# Fitting a minibinder to a TetR/AcrR family regulator

The binder covers a surface of helices and loops where hydrophobic side chains lie beside acidic ones. This surface belongs to the target, a TetR/AcrR family transcriptional regulator from Streptomycetaceae, and the 65-residue minibinder meets it mainly through helices 1 and 4. All structures and binding effects here are computed, not measured.

Target sequence: MARQERATRTRAAILEAAASVFAERGYEAATIADILARADVTKGALYFHFSSKEDLARGVLAYAVTTEGVPEQPSKLQEVVDVSMVLAHRLPREAMLRAASRLAADQSSRELFGAPYSEWTDLVASLLSQAKAQGELLPHVLPDETAAILVGAFTGLSLTSQESADISCLEHQVGLMYDHMLPAIAVPGILGRLDTRPGRGARVTAQAAEDDGPDQADDVDDMAEEPLASGTPATTAAAGA

Starting binder: SKLYRIFQLALKVKFMGEKPELSDDEVDFLMSFDPGKLEEYKKALKSKNISKDLFDILREIAKKV

Predicted structure:
């Protein structure tokens, strides 16, 4: 039993080390030797889990993004904001996300592995379609093209914010992005209820950690409610400030 | 929550190459969708373009959730 759990932890530690190296040096300059030193593992241990530097990069891209901490909201527009704000909070703070962002942005690694942009666009478009079905969007807003714009804008801000020493720069800029864009997207009654303040991502992340802690198995049977159709905007879920 | 699991699984399938290693829970999740689509899932799992075929199925489901 403990052997399987130890092997899983070792694999994750190797990925984290690889992510740190990729984030610092990019894919081309990163070496297996750098990763071994960072992970403090033998060459045999690394190659037991990963066959190559390419395999490590694919692992980083595959596992960097988690949305486990983004709760469902009565407003689907709030979920769009929350997905963005959680990512904006975590991206500069997590080596896995910094590495995945760099692998996707750098031309040579993007050409080798691709990028997650179409998957992000599909997620956002799906949430916007649900927002539209709930009457949250202005009549002429089209979910697919609006999602593409939002993902593109976020990506641009994630790149330009790297010039700032302020770890919260991206969170602030994403808040400003929504302040400019949501008046053209949201019906007025929804617009006034949306929380786009920079601290939203941190609050959502902290609340999710409390709810989904190791001893918290109550994510469970209340799922049967399927609140997508409720359209009950009773709360901008107080983010636990 | 199904939408976010589909999204995370789509990223895993996209980047892990032609033979993604799925956990038992992930396989059960894929098999929990519409039984009428079981043969589509089995075909996708055996295709030479497994990641693309699974991703296409997951995208169709995500648009309906």
């Amino acid at each position: 039993m403990a052997r399987q759990e130890r092997a899983t932890r070792t694999r994750a530690a190797i990925l984290e080390a690889a992510a740190s190296v990729f984030a610092e040096r990019g894919y081309e300059a990163a070496t297996i030797a750098d990763i071994l030193a960072r992970a403090d593992v033998t060459k045999g241990a690394l190659y037991f889990h990963f066959s190559s530097k390419e395999d490590l990069a694919r692992g980083v891209l595959a596992y960097a993004v988690t949305t486990e901490g983004v709760p469902e909201q009565p407003s689907k527009l709030q979920e769009v904001v929350d997905v963005s704000m959680v990512l904006a909070h975590r991206l500069p703070r997590e080596a896995m996300l910094r590495a995945a962002s760099r692998l996707a942005a750098d031309q040579s690694s993007r050409e080798l592995f691709g990028a997650p942009y179409s998957e992000w666009t599909d997620l956002v478009a799906s949430l916007l379609s649900q927002a539209k079905a709930q009457g949250e969007l202005l009549p002429h807003v089209l979910p697919d093209e609006t999602a593409a714009i939002l993902v593109g804008a976020f990506t641009g801000l994630s790149l330009t914010s790297q010039e700032s020493a302020d770890i919260s720069c991206l969170e602030h800029q994403v808040g400003l992005m929504y302040d400019h864009m949501l008046p053209a997207i949201a019906v007025p009654g929804i617009l006034g209820r949306l929380d786009t303040r920079p601290g939203r991502g941190a609050r959502v992340t902290a609340q999710a950690a409390e709810d989904d802690g190791p001893d918290q198995a109550d994510d469970v049977d209340d799922m049967a409610e399927e609140p997508l159709a409720s359209g009950t905007p009773a709360t901008t879920a107080a983010a636990g400030a | 929550s199904k939408l976010y699991r589909i999204f995370q699984l789509a990223l895993k399938v996209k980047f892990m190459g032609e033979k993604p290693e799925l956990s038992d829970d992930e396989v059960d999740f894929l098999m929990s969708f519409d039984p009428g689509k079981l043969e589509e899932y089995k075909k996708a799992l055996k295709s030479k373009n497994i990641s693309k075929d699974l991703f296409d199925i997951l995208r169709e489901i995500a648009k309906k959730v």

Each mutant is made from the best binder so far, called the baseline, and compared with it. Mutations always refer to the binder.

## The contact face of helix 1

At first pass, L3R with F15N is predicted to hurt binding severely. In the baseline, binder Leu3 rests against target Leu123, Ser126 and Leu127, while binder Phe15 covers target Leu61, Ala62, Ala115 and Pro116. The mutant cannot be placed reliably on the target. Polar side chains probably suit these largely nonpolar patches poorly, but the two effects cannot be separated.

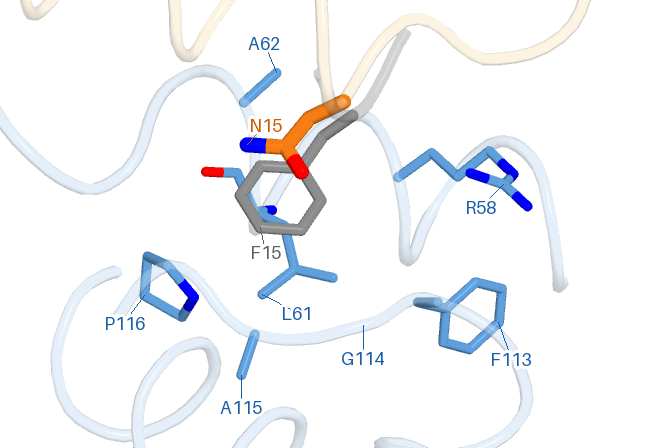
F15N overlaid on the baseline pose near target Leu61, Ala62 and Pro116, with the old side chain gray, the new one orange and target residues blue. Throughout, dashed lines are the polar contacts of just the one model drawn; the text goes by what most predictions agree on, which may be fewer bonds.

Once Q8L and F15Q are introduced, binding is expected to fall far below the baseline. Binder Gln8 only grazes target Val65, Thr66 and Glu68, so losing the binder's Phe15 ring seems the likelier cause, though no dependable pose emerges to confirm it.

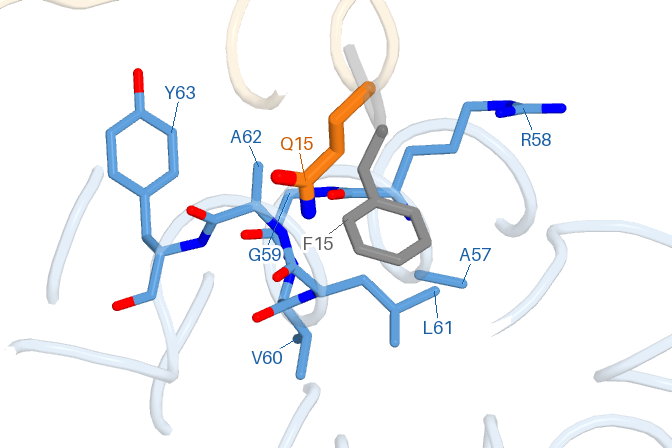
F15Q overlaid on the baseline pose beside target Arg58, Leu61 and Ala62.

The computed verdict on F7R is reduced binding. Binder Phe7 lies against target Val65, Thr67, Glu119, Trp120 and Leu123. In a shifted pose, the arginine instead forms a salt bridge with target Asp122 and a hydrogen bond to Ser126. These polar links apparently do not repay the lost aromatic packing.

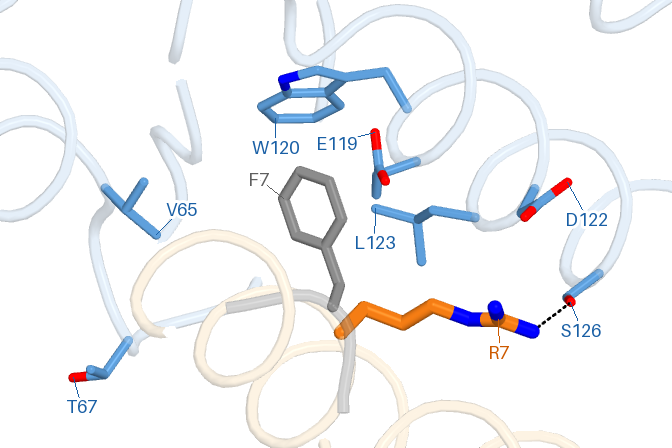
F7R among target Trp120, Asp122, Leu123 and Ser126.

A quick look at L11F with F15N suggests a large loss of predicted binding. Binder Leu11 normally touches target Val65, Pro116 and Glu119, and the mutant has no convincing placement. A new ring at position 11 does not seem to replace the one removed a helical turn away.

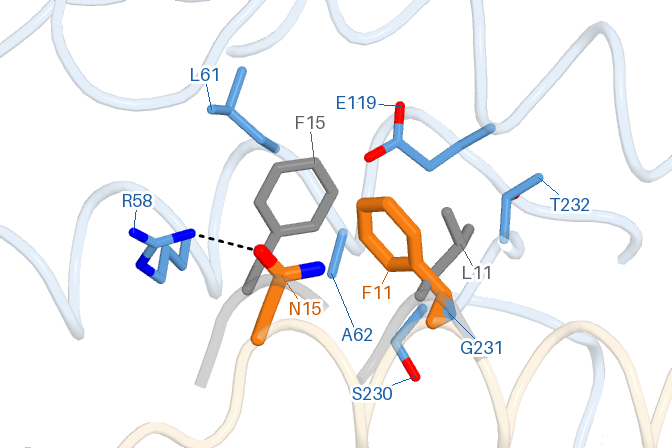
L11F and F15N, shown with target Leu61, Ala62 and Glu119.

## Helix 4 and the ends of helix 1

With A62L in place, binding is expected to stay about level, so the baseline stands. Binder position 62 keeps its backbone hydrogen bond to target Ser126 and adds packing against Asp122, while binder Lys12 loses touch with target Tyr63. The gain and loss may offset each other.

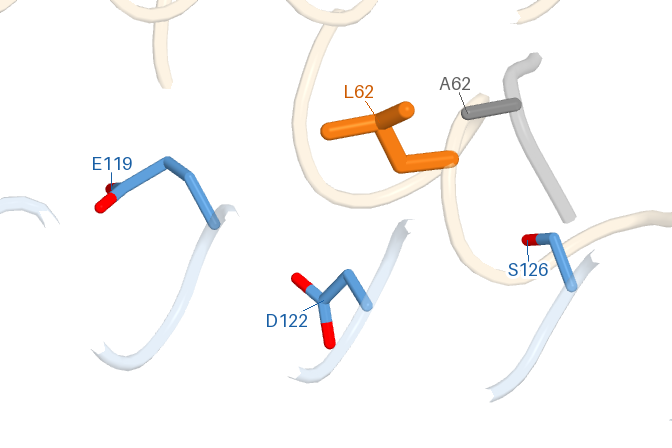
A62L beside target Glu119, Asp122 and Ser126.

For M16Q with A62L, the predicted verdict is improved binding, and both enter the baseline. Binder Met16 leans on target Ala62, whereas the glutamine only brushes it and Arg58. Binder Leu62 trades its backbone hydrogen bond for packing against target Asp122 and Leu123, and binder Lys63 also reaches Asp122. Since A62L alone is neutral, M16Q appears to matter, by itself or through the pairing.

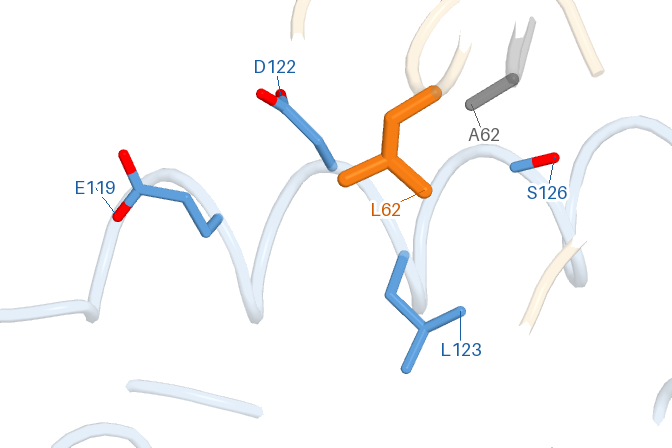
A62L in the double mutant, near target Asp122, Leu123 and Ser126.

On a first reading, L3K with L62A seems to hurt modelled binding. The pose shifts, and binder Lys3 forms salt bridges with target Glu72 and Glu79 but sits near the like-charged Lys76. Of its old target partners it keeps only Leu127, and binder Ala62 makes no lasting contact. Repulsion and lost packing may both contribute.

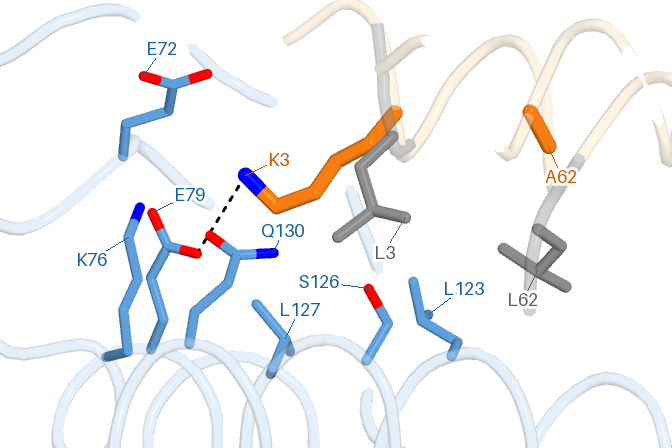
L3K and L62A with target Glu72, Lys76, Glu79 and Leu127.

Once K14H and R59E are made, binding is expected to drop steeply, and no trustworthy pose remains. In the baseline, binder Lys14 forms a salt bridge with target Glu119, and binder Arg59 with target Asp122. A mostly neutral histidine and a negative glutamate probably spoil this charge pairing, in unknown shares.

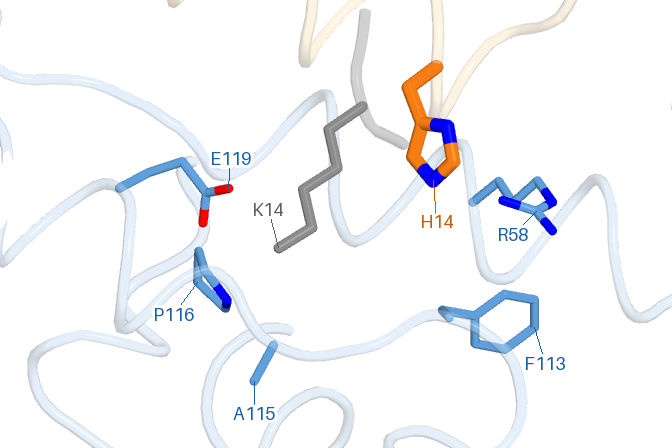
K14H overlaid on the baseline pose near target Ala115 and Glu119.

The modelled verdict on L62V is essentially unchanged binding, so leucine stays. Valine still meets target Asp122, loses Leu123 and regains the backbone hydrogen bond to Ser126. This position appears to tolerate different aliphatic side chains.

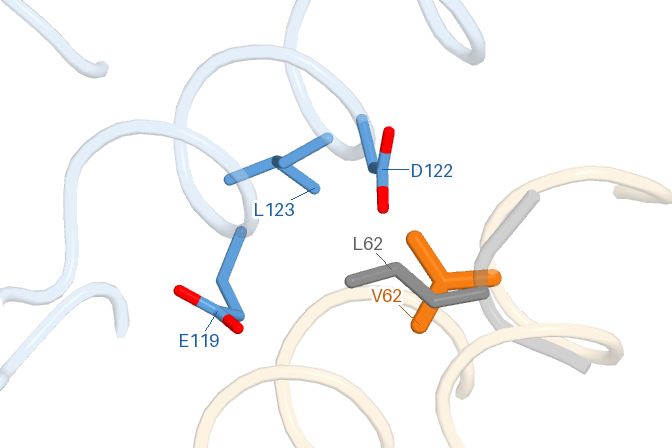
L62V beside target Glu119, Asp122 and Leu123.

## The centre of the interface and its support

A quick assessment of A10L predicts stronger binding, and the mutation joins the baseline. Binder Ala10 has no stable contact with the target, but leucine reaches target Glu119. It plausibly lies along the glutamate's methylene groups, since even a charged residue offers some nonpolar surface.

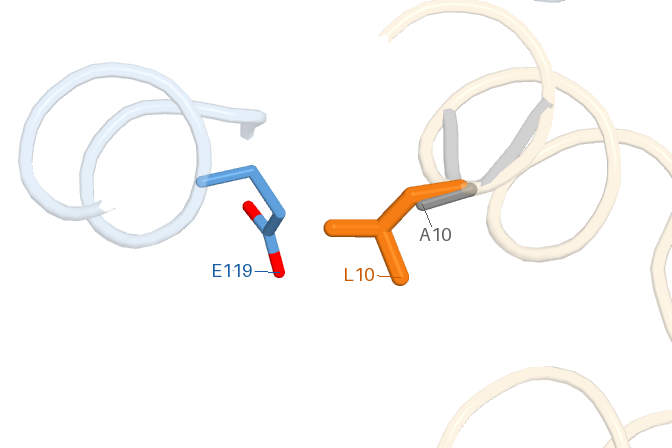
A10L next to target Glu119.

With F7R and F15D together, binding is expected to decrease greatly, and the binder finds no reliable position. Both aromatic contacts go, one at target Trp120 and Leu123, the other at target Leu61, Ala62 and Pro116. Charged groups are costly to strip of water, which probably makes them poor replacements here.

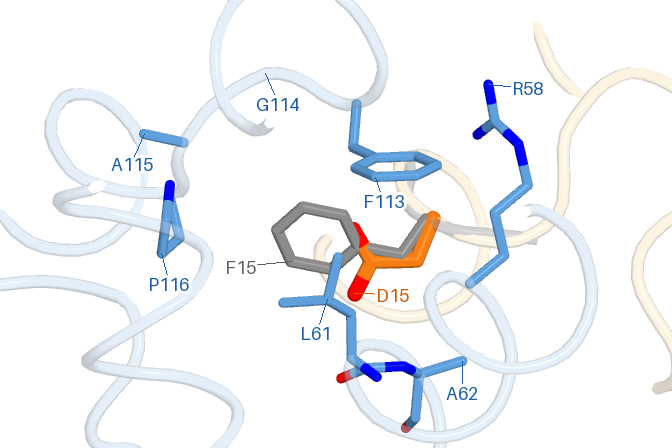
F15D overlaid on the baseline pose near target Leu61, Ala62 and Pro116.

The predicted verdict on L58I is sharply reduced binding. Neither side chain touches the target steadily, yet the pose shifts: binder Leu62 leaves target Asp122 and Leu123, and binder Ser1 leaves target Glu72. Direct contacts cannot explain this. Isoleucine branches closer to the backbone and may disturb how helix 4 sits.

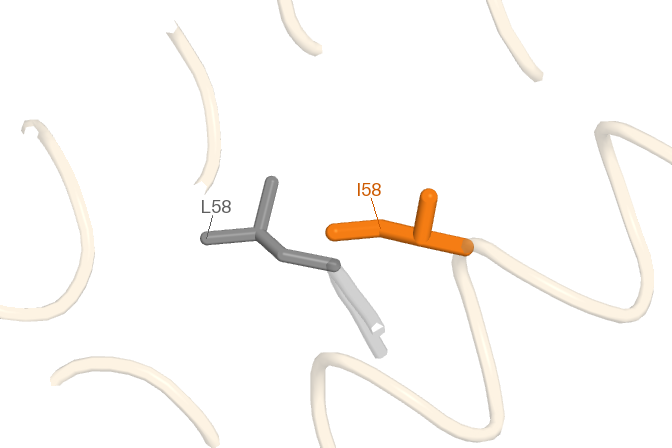
L58I with the old binder overlaid on the new pose, and no target residue near enough to draw.

At first glance, L11H looks harmful to computed binding. Binder Leu11 contacts target Pro116 and Glu119. Histidine keeps the former, loses the latter, adds target Ala62 and Val65, and hydrogen-bonds to the backbone of target Leu61. The extra contacts may not cover the cost of partly burying a polar ring.

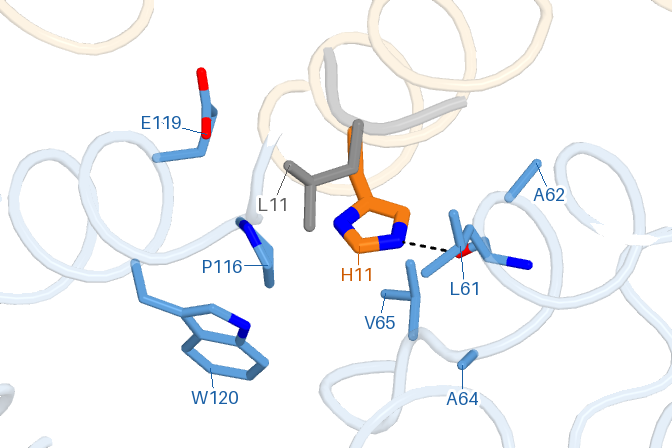
L11H among target Leu61, Ala62, Val65 and Pro116.

Once F7S and L11G are combined, binding is expected to be far weaker, with no credible pose. The pair removes side chains that cover target Pro116, Glu119, Trp120 and Leu123, and glycine may also loosen helix 1.

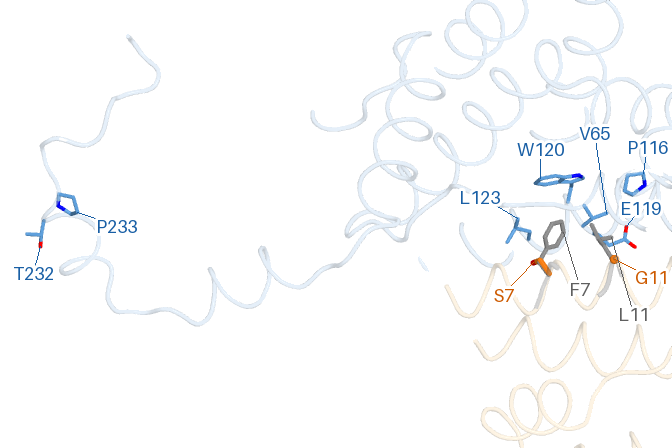
F7S and L11G with target Pro116, Glu119, Trp120 and Leu123.

## Along helix 1 from the amino terminus

For L3A with L54I, the computed verdict is improved binding, and both are carried forward. Binder Ala3 keeps target Leu127 but gives up Leu123, while binder position 54 has no steady contact before or after. The pose shifts, and binder Ser1 moves from target Glu72 to hydrogen-bond with the Val70 backbone and Glu79. Hydrogen bonds from binder Tyr4 to target Glu79 and from the binder's Phe15 backbone to target Arg58 disappear. The reseated terminus may explain the gain, but neither mutation can be credited alone.

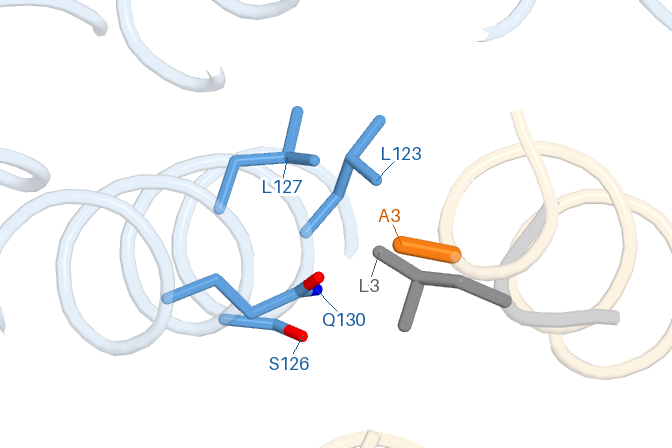
L3A near target Leu123, Ser126 and Leu127.

A quick pass on F7N with K14Y predicts a heavy loss of binding, and the pose becomes uncertain. Asparagine removes the ring beside target Trp120, while tyrosine cannot keep lysine's salt bridge to target Glu119. Either loss, or both, could be responsible.

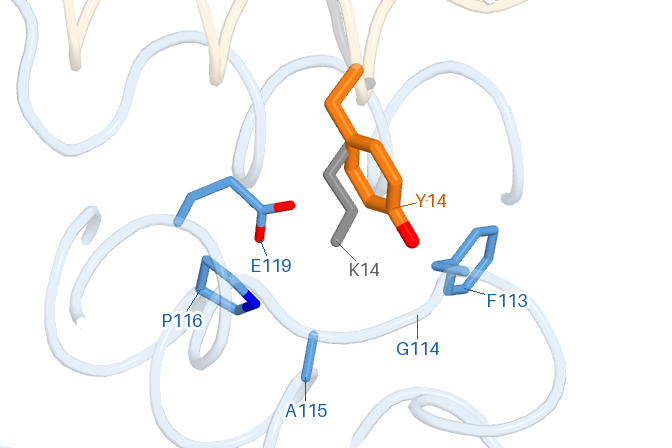
K14Y overlaid on the baseline pose near target Ala115, Pro116 and Glu119.

## The whole interface

The best design carries L3A, A10L, M16Q, L54I and A62L, and is predicted to bind far better than the starting binder.

Final binder: SKAYRIFQLLLKVKFQGEKPELSDDEVDFLMSFDPGKLEEYKKALKSKNISKDIFDILREILKKV

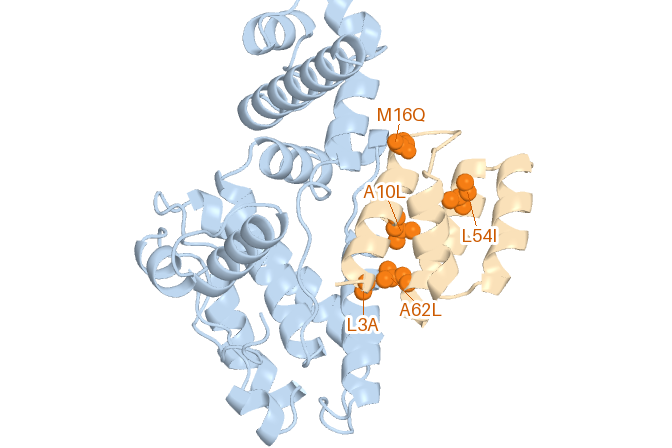
The final complex, with the target pale blue, the binder pale orange and side chains that differ from the start as orange spheres.

The predictions favor a hydrophobic stripe along binder helix 1: Phe7 against target Trp120 and Leu123, Leu10 and Leu11 against target Glu119, and Phe15 against target Leu61, Ala62 and Pro116. Single mutations support the choices at positions 7, 10 and 11, whereas Phe15 is only ever replaced in double mutants. They also favor keeping binder Lys14 and Arg59 positive beside target Glu119 and Asp122, again on paired evidence.

The edges appear more flexible. The best-ranked combination has a small side chain at binder position 3 and glutamine at 16, which ends up hydrogen-bonded to target Tyr63, and binder position 62 accepts leucine or valine. The predictions disfavor polar or charged replacements for the binder's Phe7, Leu11 and Phe15, even those that add hydrogen bonds, and isoleucine in place of its Leu58, conservative as that swap looks.